# Reshaping a nanobody against a Flavobacteriaceae endopeptidase

The site on this peptidoglycan DD-metalloendopeptidase family protein from Flavobacteriaceae posed a mixed chemical problem. Leucines and isoleucines lay among polar side chains on its strands, and an adjoining loop set an isoleucine near an arginine. A binder had to cover the nonpolar groups while accommodating their polar neighbors.

Target sequence: MLANFEQNKGSLPWPVSGIITRKYGIQPHPTFSGIKINSPGLHIVTKAKTDAKSIFNGKILALQSHSGGKKSVLIQHGSYISSYNNLESVYVKKGDIIKTGDKVGKVFTDKISGKTTLLFILSKNINRLNPAKWIRTN

Starting nanobody: QVQLVESGGGLVQAGGSLRLSCAASGSISIVFFEGWYRQAPGKQRELVAAIGILGKIQYADSVKGRFTLSRDNAKNTVYLQMNSLKPEDTAVYYCNVESIGGYWGQGTQVTVSS

The two are predicted to dock like this:
């Protein structure tokens, strides 16, 4: 693990073990032909009751609660921000210092689909980034 | 659920000033960045100015020193002060807010006559 975030491009750990079911950016809708979607990050399907973990050392920038019991955590890594969305509970508070691999929160399991999916978003300043280019290849 | 309402556009002579406002109606969760883009007829939409969640502002080179982006958190409003306007600044200006999803205003026309 190199000292700054940018030097670790392509080598960062995954926030959860799982399968990418939605890629970053504009892509065909998986079900409805002729429709396109624009994903702000990755959808990673994982096992129920799985904890999302920080991809790098940082500071908890913000927490948010949404309808349906869903929560989001934002972690600042210098000029980069990683966002861990679709959590059912969180282990952190705003201002906490966090290390690579530390638990951030438990991923929400959708009651209807039964799927446990993390929405993972990465940005630098005003630019969204494709997280798949930053996390290690499997 | 969220609507962005731009105001402040219009017709102005070269060298003049305009102030654009973008007010959000509704609740936006976490804002990653917000600002202004513009599009002249037959051209691609381009960034004018935007501010990220950490407070850093980026300007297009063509407007640097003439335009100033600011935010009033109490009013949930983003402003673009446009000074020393030139005919090439003529365009439709769009407010953009990037949260988990992206939101765009309908656009406001700015026309700079020579």
């Amino acid at each position: 693990m190199l000292a700054n975030f940018e030097q670790n491009k392509g080598s960062l750990p995954w926030p959860v073990s799982g399968i990418i079911t939605r890629k970053y950016g504009i892509q065909p809708h998986p079900t409805f032909s002729g429709i396109k979607i624009n994903s702000p990050g990755l959808h990673i399907v994982t096992k129920a009751k799985t904890d999302a973990k920080s991809i790098f050392n940082g500071k908890i920038l913000a927490l948010q609660s949404h309808s349906g019991g869903k929560k989001s955590v934002l972690i600042q890594h210098g000029s980069y921000i990683s966002s861990y969305n679709n959590l059912e509970s969180v282990y952190v508070k705003k201002g906490d210092i966090i290390k690579t691999g530390d638990k951030v929160g438990k991923v929400f399991t959708d009651k209807i689909s039964g799927k446990t999916t993390l929405l993972f978003i990465l940005s630098k300043n005003i630019n969204r980034l494709n997280p798949a280019k930053w996390i290690r290849t499997n | 659920q969220v609507q962005l309402v731009e105001s402040g556009g219009g017709l102005v002579q070269a060298g003049g000033s305009l102030r654009l406002s973008c007010a959000a109606s509704g609740s936006i969760s976490i804002v990653f960045f917000e600002g202004w883009y513009r599009q002249a007829p037959g051209k691609q939409r381009e960034l004018v100015a935007a501010i990220g969640i950490l407070g850093k502002i980026q300007y297009a080179d063509s407007v640097k020193g003439r335009f100033t982006l600011s935010r009033d958190n109490a009013k949930n409003t983003v402003y673009l002060q446009m000074n020393s306007l030139k005919p090439e600044d003529t365009a439709v200006y769009y407010c953009n807010v990037e949260s988990i999803g992206g939101y765009w205003g309908q656009g406001t026309q700015v026309t700079v006559s020579s």

Residues are numbered sequentially along each chain, not by an antibody scheme. Every structure and binding effect here was computed, not measured. Each variant was built on and compared with the template, the best design up to that point.

## G52T, E98L and S99R

Together, G52T in CDR2 and E98L and S99R in CDR3 ranked far worse. In the template, Gly52 grazed the target's Asn125 and Ile126, while Glu98 formed a salt bridge and Ser99 a backbone hydrogen bond with target Arg128. The variant could not be placed reliably. Removing a negative charge and adding a positive one near that arginine may have hurt, but no swap was isolated.

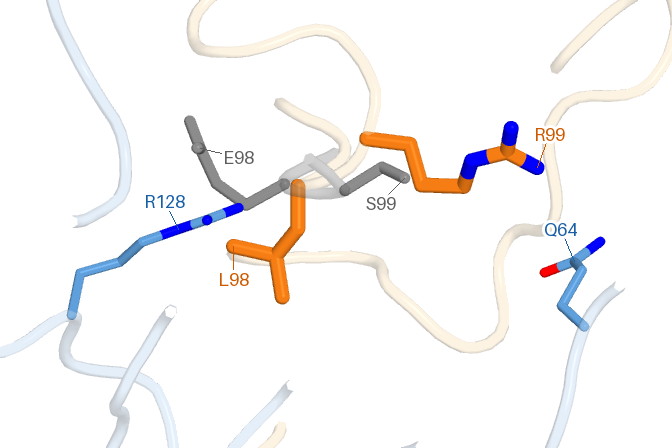
S99R and E98L laid onto the earlier pose near Gln64 and Arg128, with old side chains gray, new ones orange and target residues blue. Throughout, dashed lines are the polar contacts of just the one model drawn; the discussion ignores those that don't recur across predictions.

## F32P and F33Y

The CDR1 pair F32P and F33Y was predicted to bind far more weakly. Phe32 had rested against target Leu74, Ser83 and Arg128, and Phe33 against Ile126 and Arg128. No dependable complex emerged. Proline's backbone constraint or tyrosine's added hydroxyl could have been responsible.

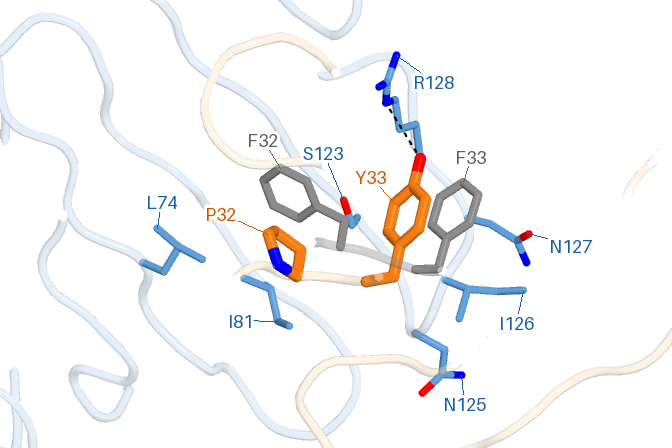
F32P and F33Y with target Leu74, Ile126 and Arg128.

## F32D

With F32D alone, predicted affinity fell steeply. The ring that had covered target Leu74 became a short carboxylate, and the binding mode grew uncertain. Even with target Arg128 nearby, shedding water from a charge on this partly nonpolar surface was probably too costly.

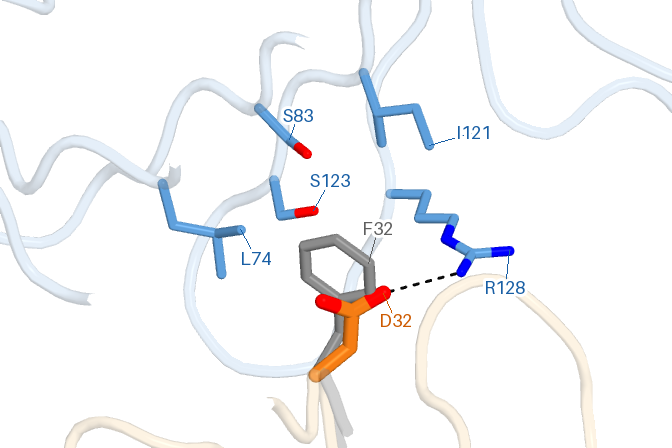
F32D with target Leu74, Ser83 and Arg128.

## L54T

L54T in CDR2 was computed to be strongly unfavorable, leaving no trustworthy pose. Leu54 had nestled among the target's Leu61, Gln76, Ser79 and Ile81. Shorter and more polar, threonine presumably could not fill that space.

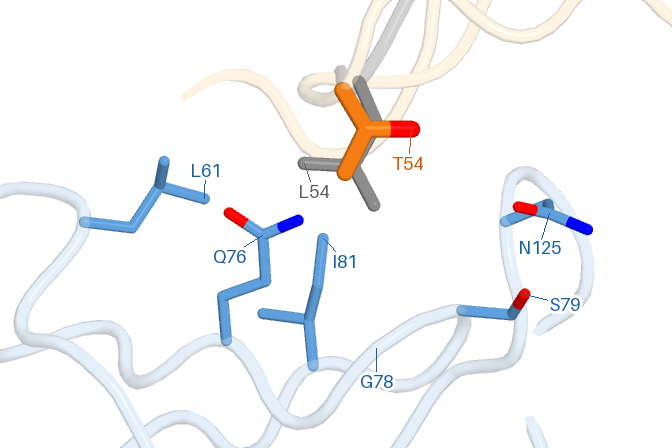
L54T with target Leu61, Gln76, Ser79 and Ile81.

## G52S and E98Q

G52S with E98Q ranked better and became the template. Ser52 settled against target Asn125, which glycine had only brushed. Gln98 gave up the salt bridge and kept just a faint contact with target Arg128, and binder Ser29 lost touch with target Gln64. The serine's closer fit was a plausible source of the gain, though this pair alone could not show it.

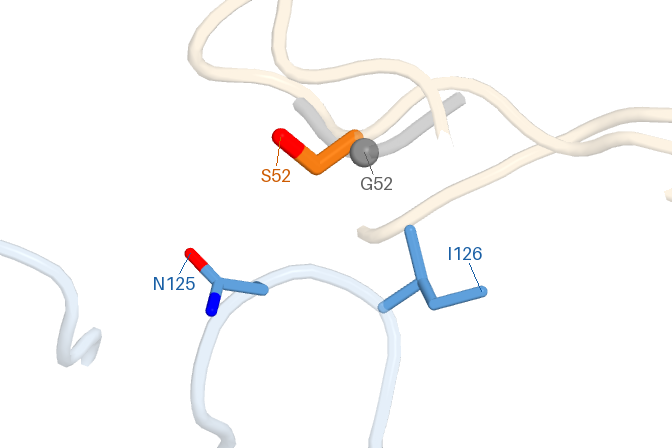
G52S with target Asn125 and Ile126.

## F33I

F33I was predicted to diminish binding sharply. Phe33 had lain along the target's Ile126, Asn127 and Arg128, and the variant found no convincing placement. Isoleucine is also hydrophobic, so this loop seemed to need the breadth of a flat ring.

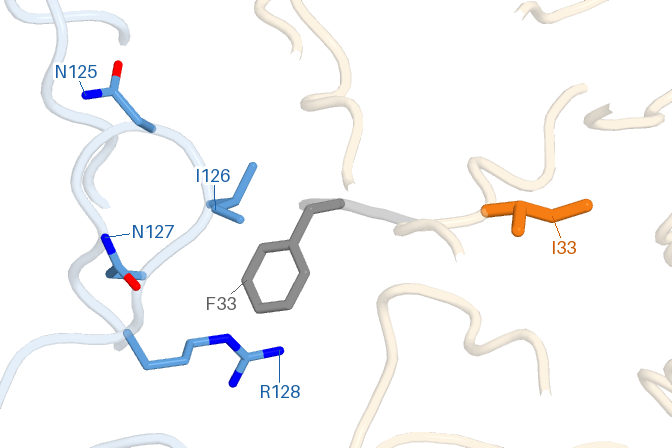
F33I laid onto the earlier pose beside target Ile126, Asn127 and Arg128.

## Q98E

Reversing one swap with Q98E left the ranking about the same, and the template kept Gln98. The salt bridge to target Arg128 returned without clear benefit, perhaps because pairing the charges only repaid the cost of desolvating them. This pointed to G52S as the source of the earlier gain.

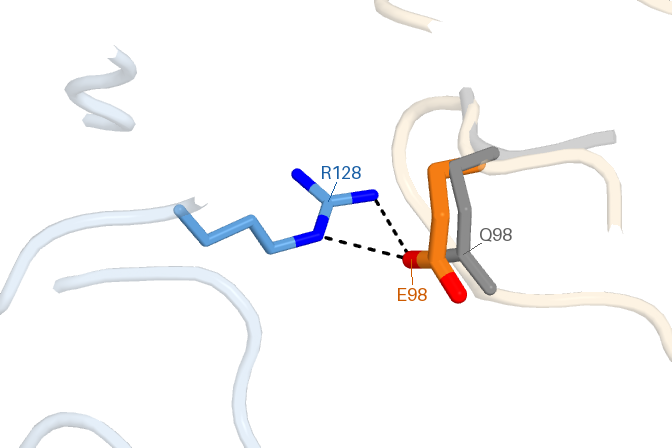
Q98E with target Arg128.

## I53D

Predicted affinity dropped heavily with I53D in CDR2. Ile53 had leaned on target Leu61, which offers a carboxylate no polar partner. That mismatch likely explains why the complex could no longer be modelled with confidence.

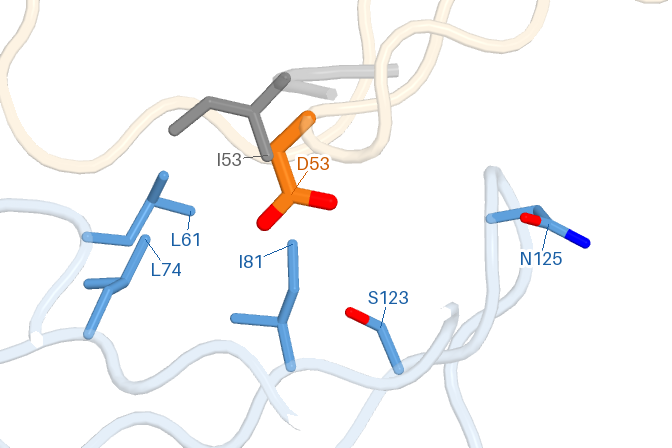
I53D laid onto the earlier pose near target Leu61 and Ile81.

## F33W, L54N and S99Q

Combining F33W, L54N and S99Q ranked much worse, with no settled pose. The swaps enlarged the ring on target Ile126 to Arg128, put an amide where leucine had met target Leu61 and Ile81, and lengthened the residue whose backbone bonded to Arg128. Any of them might have contributed.

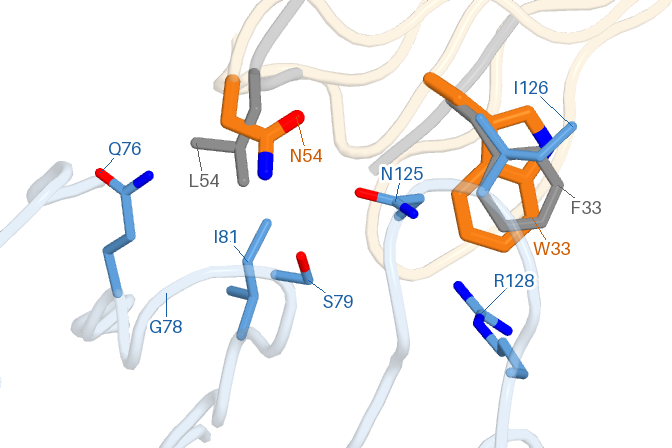
F33W and L54N with target Gln76, Ile81, Ile126 and Arg128.

## S27T, I51P and L54K

A variant carrying S27T, I51P and L54K was predicted to bind much more weakly, and its position on the target was unclear. Ser27 had made no lasting contact, and Ile51 only skimmed target Ile126. Lysine brought charge to Leu54's partly nonpolar niche, while proline may have distorted CDR2. Their effects could not be separated.

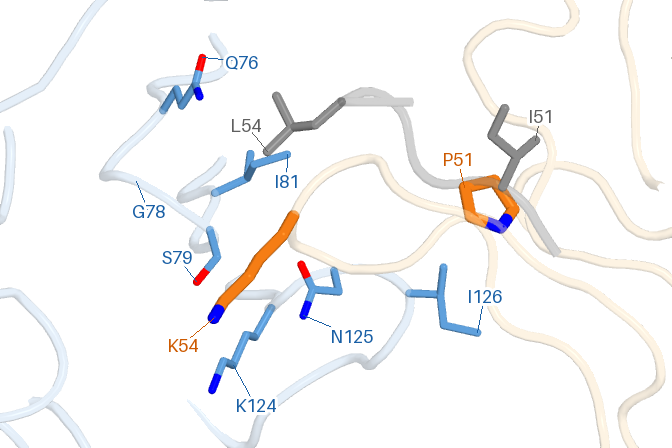
L54K and I51P laid onto the earlier pose near target Gln76, Ile81 and Ile126.

## I30S and V31I

The CDR1 swaps I30S and V31I were computed to be highly unfavorable. Ser30 retained the backbone hydrogen bond to target Gln64 but lost isoleucine's side-chain contacts with Gln64 and Leu74. Ile31 grazed Gln64, where valine had made no steady contact, and binder Phe32 shifted from target Leu74 to Ser123. Uncovering Leu74 was a likely cost of the pair.

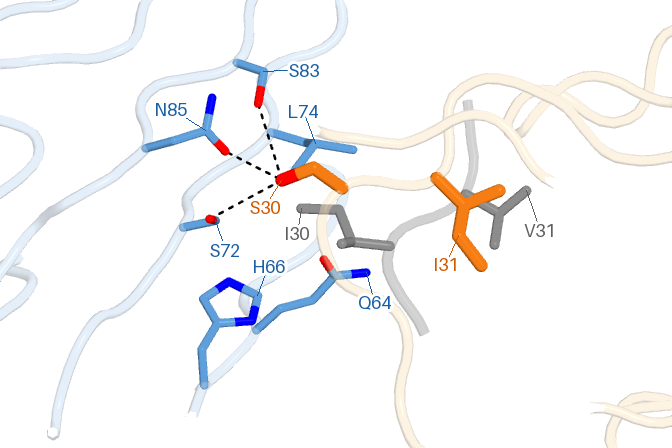
I30S and V31I with target Gln64 and Leu74.

## S99Y

S99Y ranked worse. Tyrosine preserved the backbone bond to target Arg128 and reached target His66, but binder Ile30 lost its contact with target Leu74. The bulky ring may have gained one contact by disturbing a more useful one.

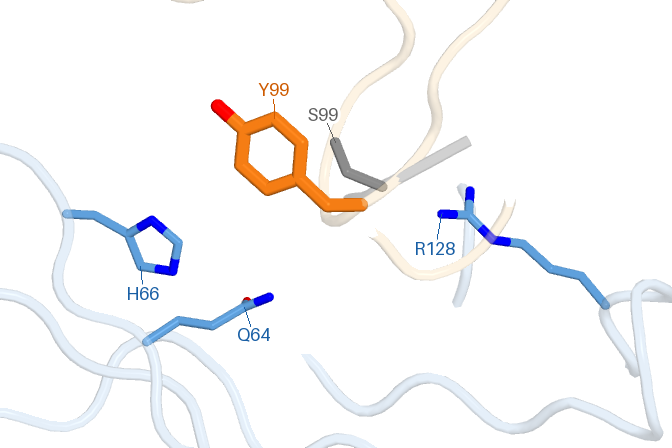
S99Y with target Gln64, His66 and Arg128.

## S99A

S99A was predicted to boost binding and was carried forward. Alanine made the same backbone bond to target Arg128, so the contacts did not explain the gain. Given the tyrosine result, a small side chain without a hydroxyl may simply have fitted more easily.

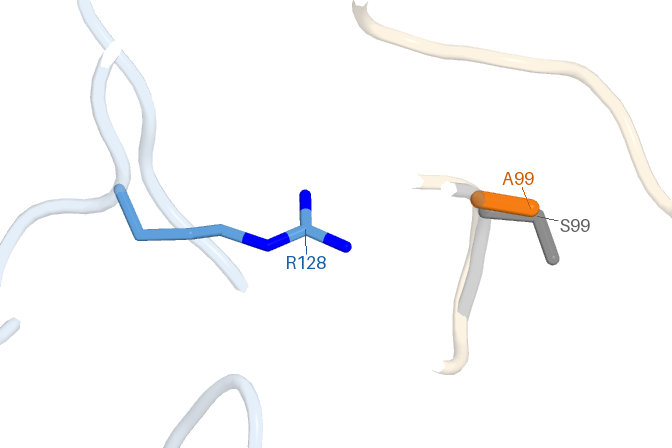
S99A with target Arg128.

## L54Q, Q58W and I100M

Predicted affinity plunged with L54Q, Q58W and I100M, and no reliable arrangement was found. Leu54 had contacted target Leu61, Gln76 and Ile81, and Gln58 had met Ile126. In CDR3, Ile100 had touched target Asn85 and bonded through its backbone to Arg128. A polar replacement for Leu54 again accompanied a loss, though the larger tryptophan and more flexible methionine could share the blame.

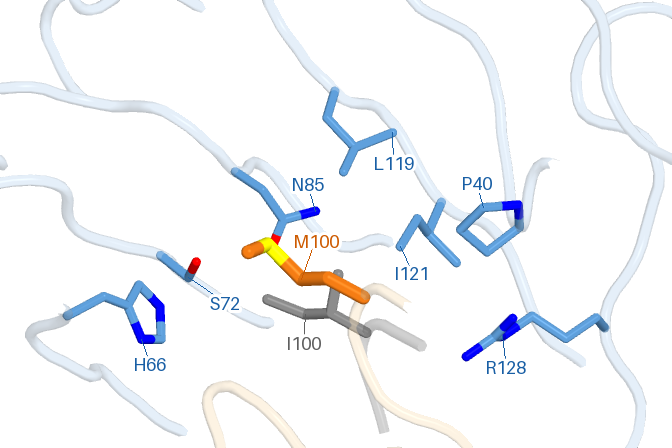
I100M with target Asn85, Ile121 and Arg128.

## F32L

The F32L variant was predicted to bind more tightly and became the template. Phenylalanine had by then pressed on target Leu74, Ile81, Ser83 and Ile121, whereas leucine touched this region only lightly. Meanwhile binder Gln98 closed against target Arg128, and Gly101 gained a backbone hydrogen bond to it. A smaller side chain that stayed nonpolar, unlike aspartate, may have let CDR3 sit closer.

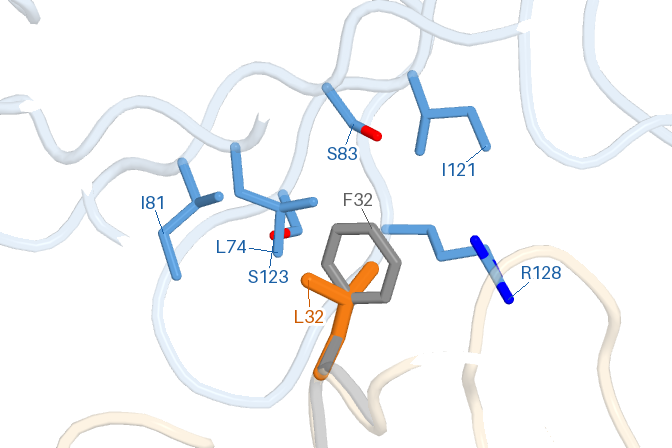
F32L with target Leu74, Ile81, Ser83, Ile121 and Arg128.

## I53L

I53L ranked worse. Leucine kept the contact with target Leu61 and added Ile81, while binder Ile30 regained target Leu74. These extra contacts did not account for the decline. Isoleucine's branching near the backbone may have suited the loop better.

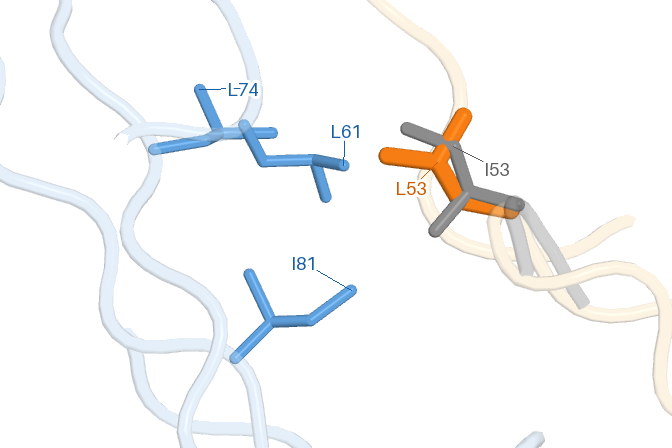
I53L with target Leu61, Leu74 and Ile81.

## L32Q, F33L and I51M

Taken together, L32Q, F33L and I51M were predicted to diminish binding greatly, and the pose became doubtful. Gln32 introduced polarity near target Leu74 and Ile81, Leu33 removed the ring from target Ile126 to Arg128, and Met51 replaced a marginal contact with Ile126. The CDR1 changes echoed earlier losses, but neither was tested alone.

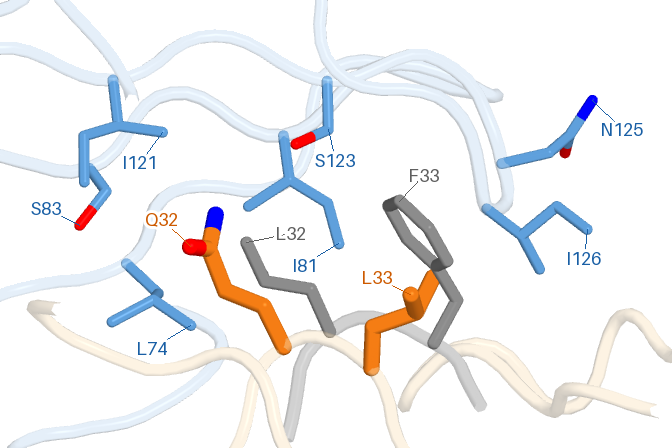
L32Q and F33L with target Leu74, Ile81 and Ile126.

## Q58K, Q98E and G102S

Predicted affinity rose with Q58K, Q98E and G102S, and all were kept. Lys58 lay against target Ile126 as glutamine had. Glu98 turned a hydrogen bond with target Arg128 into a salt bridge, and Ser102, like glycine, only brushed that arginine. The charge pair may have mattered more now that CDR3 engaged Arg128 more fully, but Q98E had been neutral before and no swap could be credited individually.

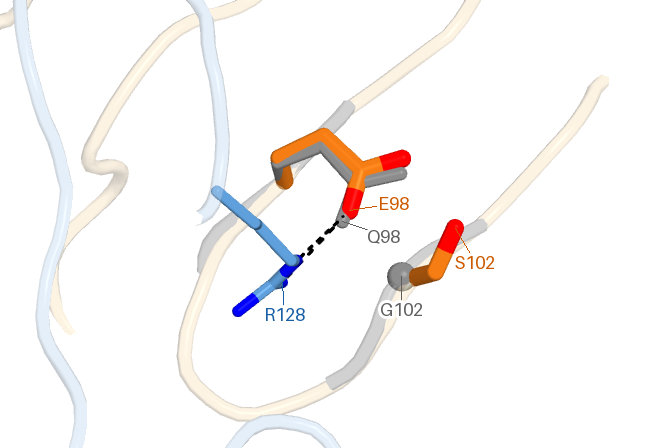
Q98E and G102S with target Arg128.

## The resulting design

This last variant was the best overall. It ranked far better than the start and had a confidently predicted interface, carrying F32L, G52S, Q58K, S99A and G102S, with Glu98 restored.

Final nanobody: QVQLVESGGGLVQAGGSLRLSCAASGSISIVLFEGWYRQAPGKQRELVAAISILGKIKYADSVKGRFTLSRDNAKNTVYLQMNSLKPEDTAVYYCNVEAIGSYWGQGTQVTVSS

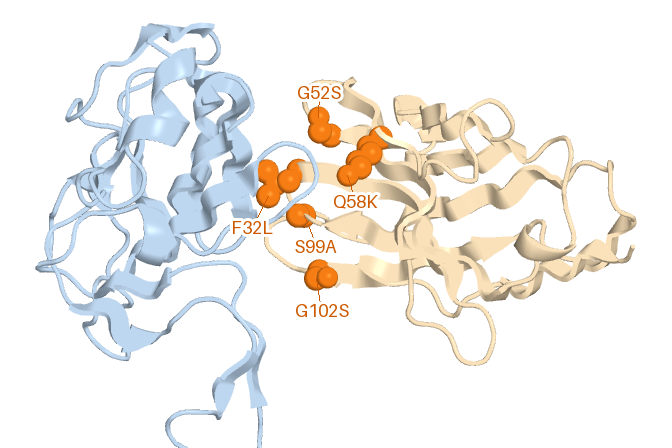
The final complex, with the target pale blue, the binder pale orange and side chains that differ from the start as orange spheres.

## What this target wants

The predictions favor nonpolar cover for the target's strands: binder Ile30 on Gln64 and Leu74, Ile53 on Leu61, and Leu54 on Leu61, Gln76 and Ile81. At binder position 32, they prefer leucine to phenylalanine.

On the target's loop, they favor binder Phe33 along Ile126 to Arg128 and Ser52 against Asn125, with Leu47, Ala50 and Lys58 around Ile126. Target Arg128 anchors CDR3 through backbone hydrogen bonds from Ala99, Ile100 and Gly101. Glu98 adds a salt bridge, although glutamine ranked similarly in a direct comparison.

The predictions disfavor aspartate at binder positions 32 and 53, polar replacements for Leu54, loss of the ring at 33 and bulk at 99. Added contacts did not ensure a better ranking, and shape appeared to matter even among nonpolar side chains.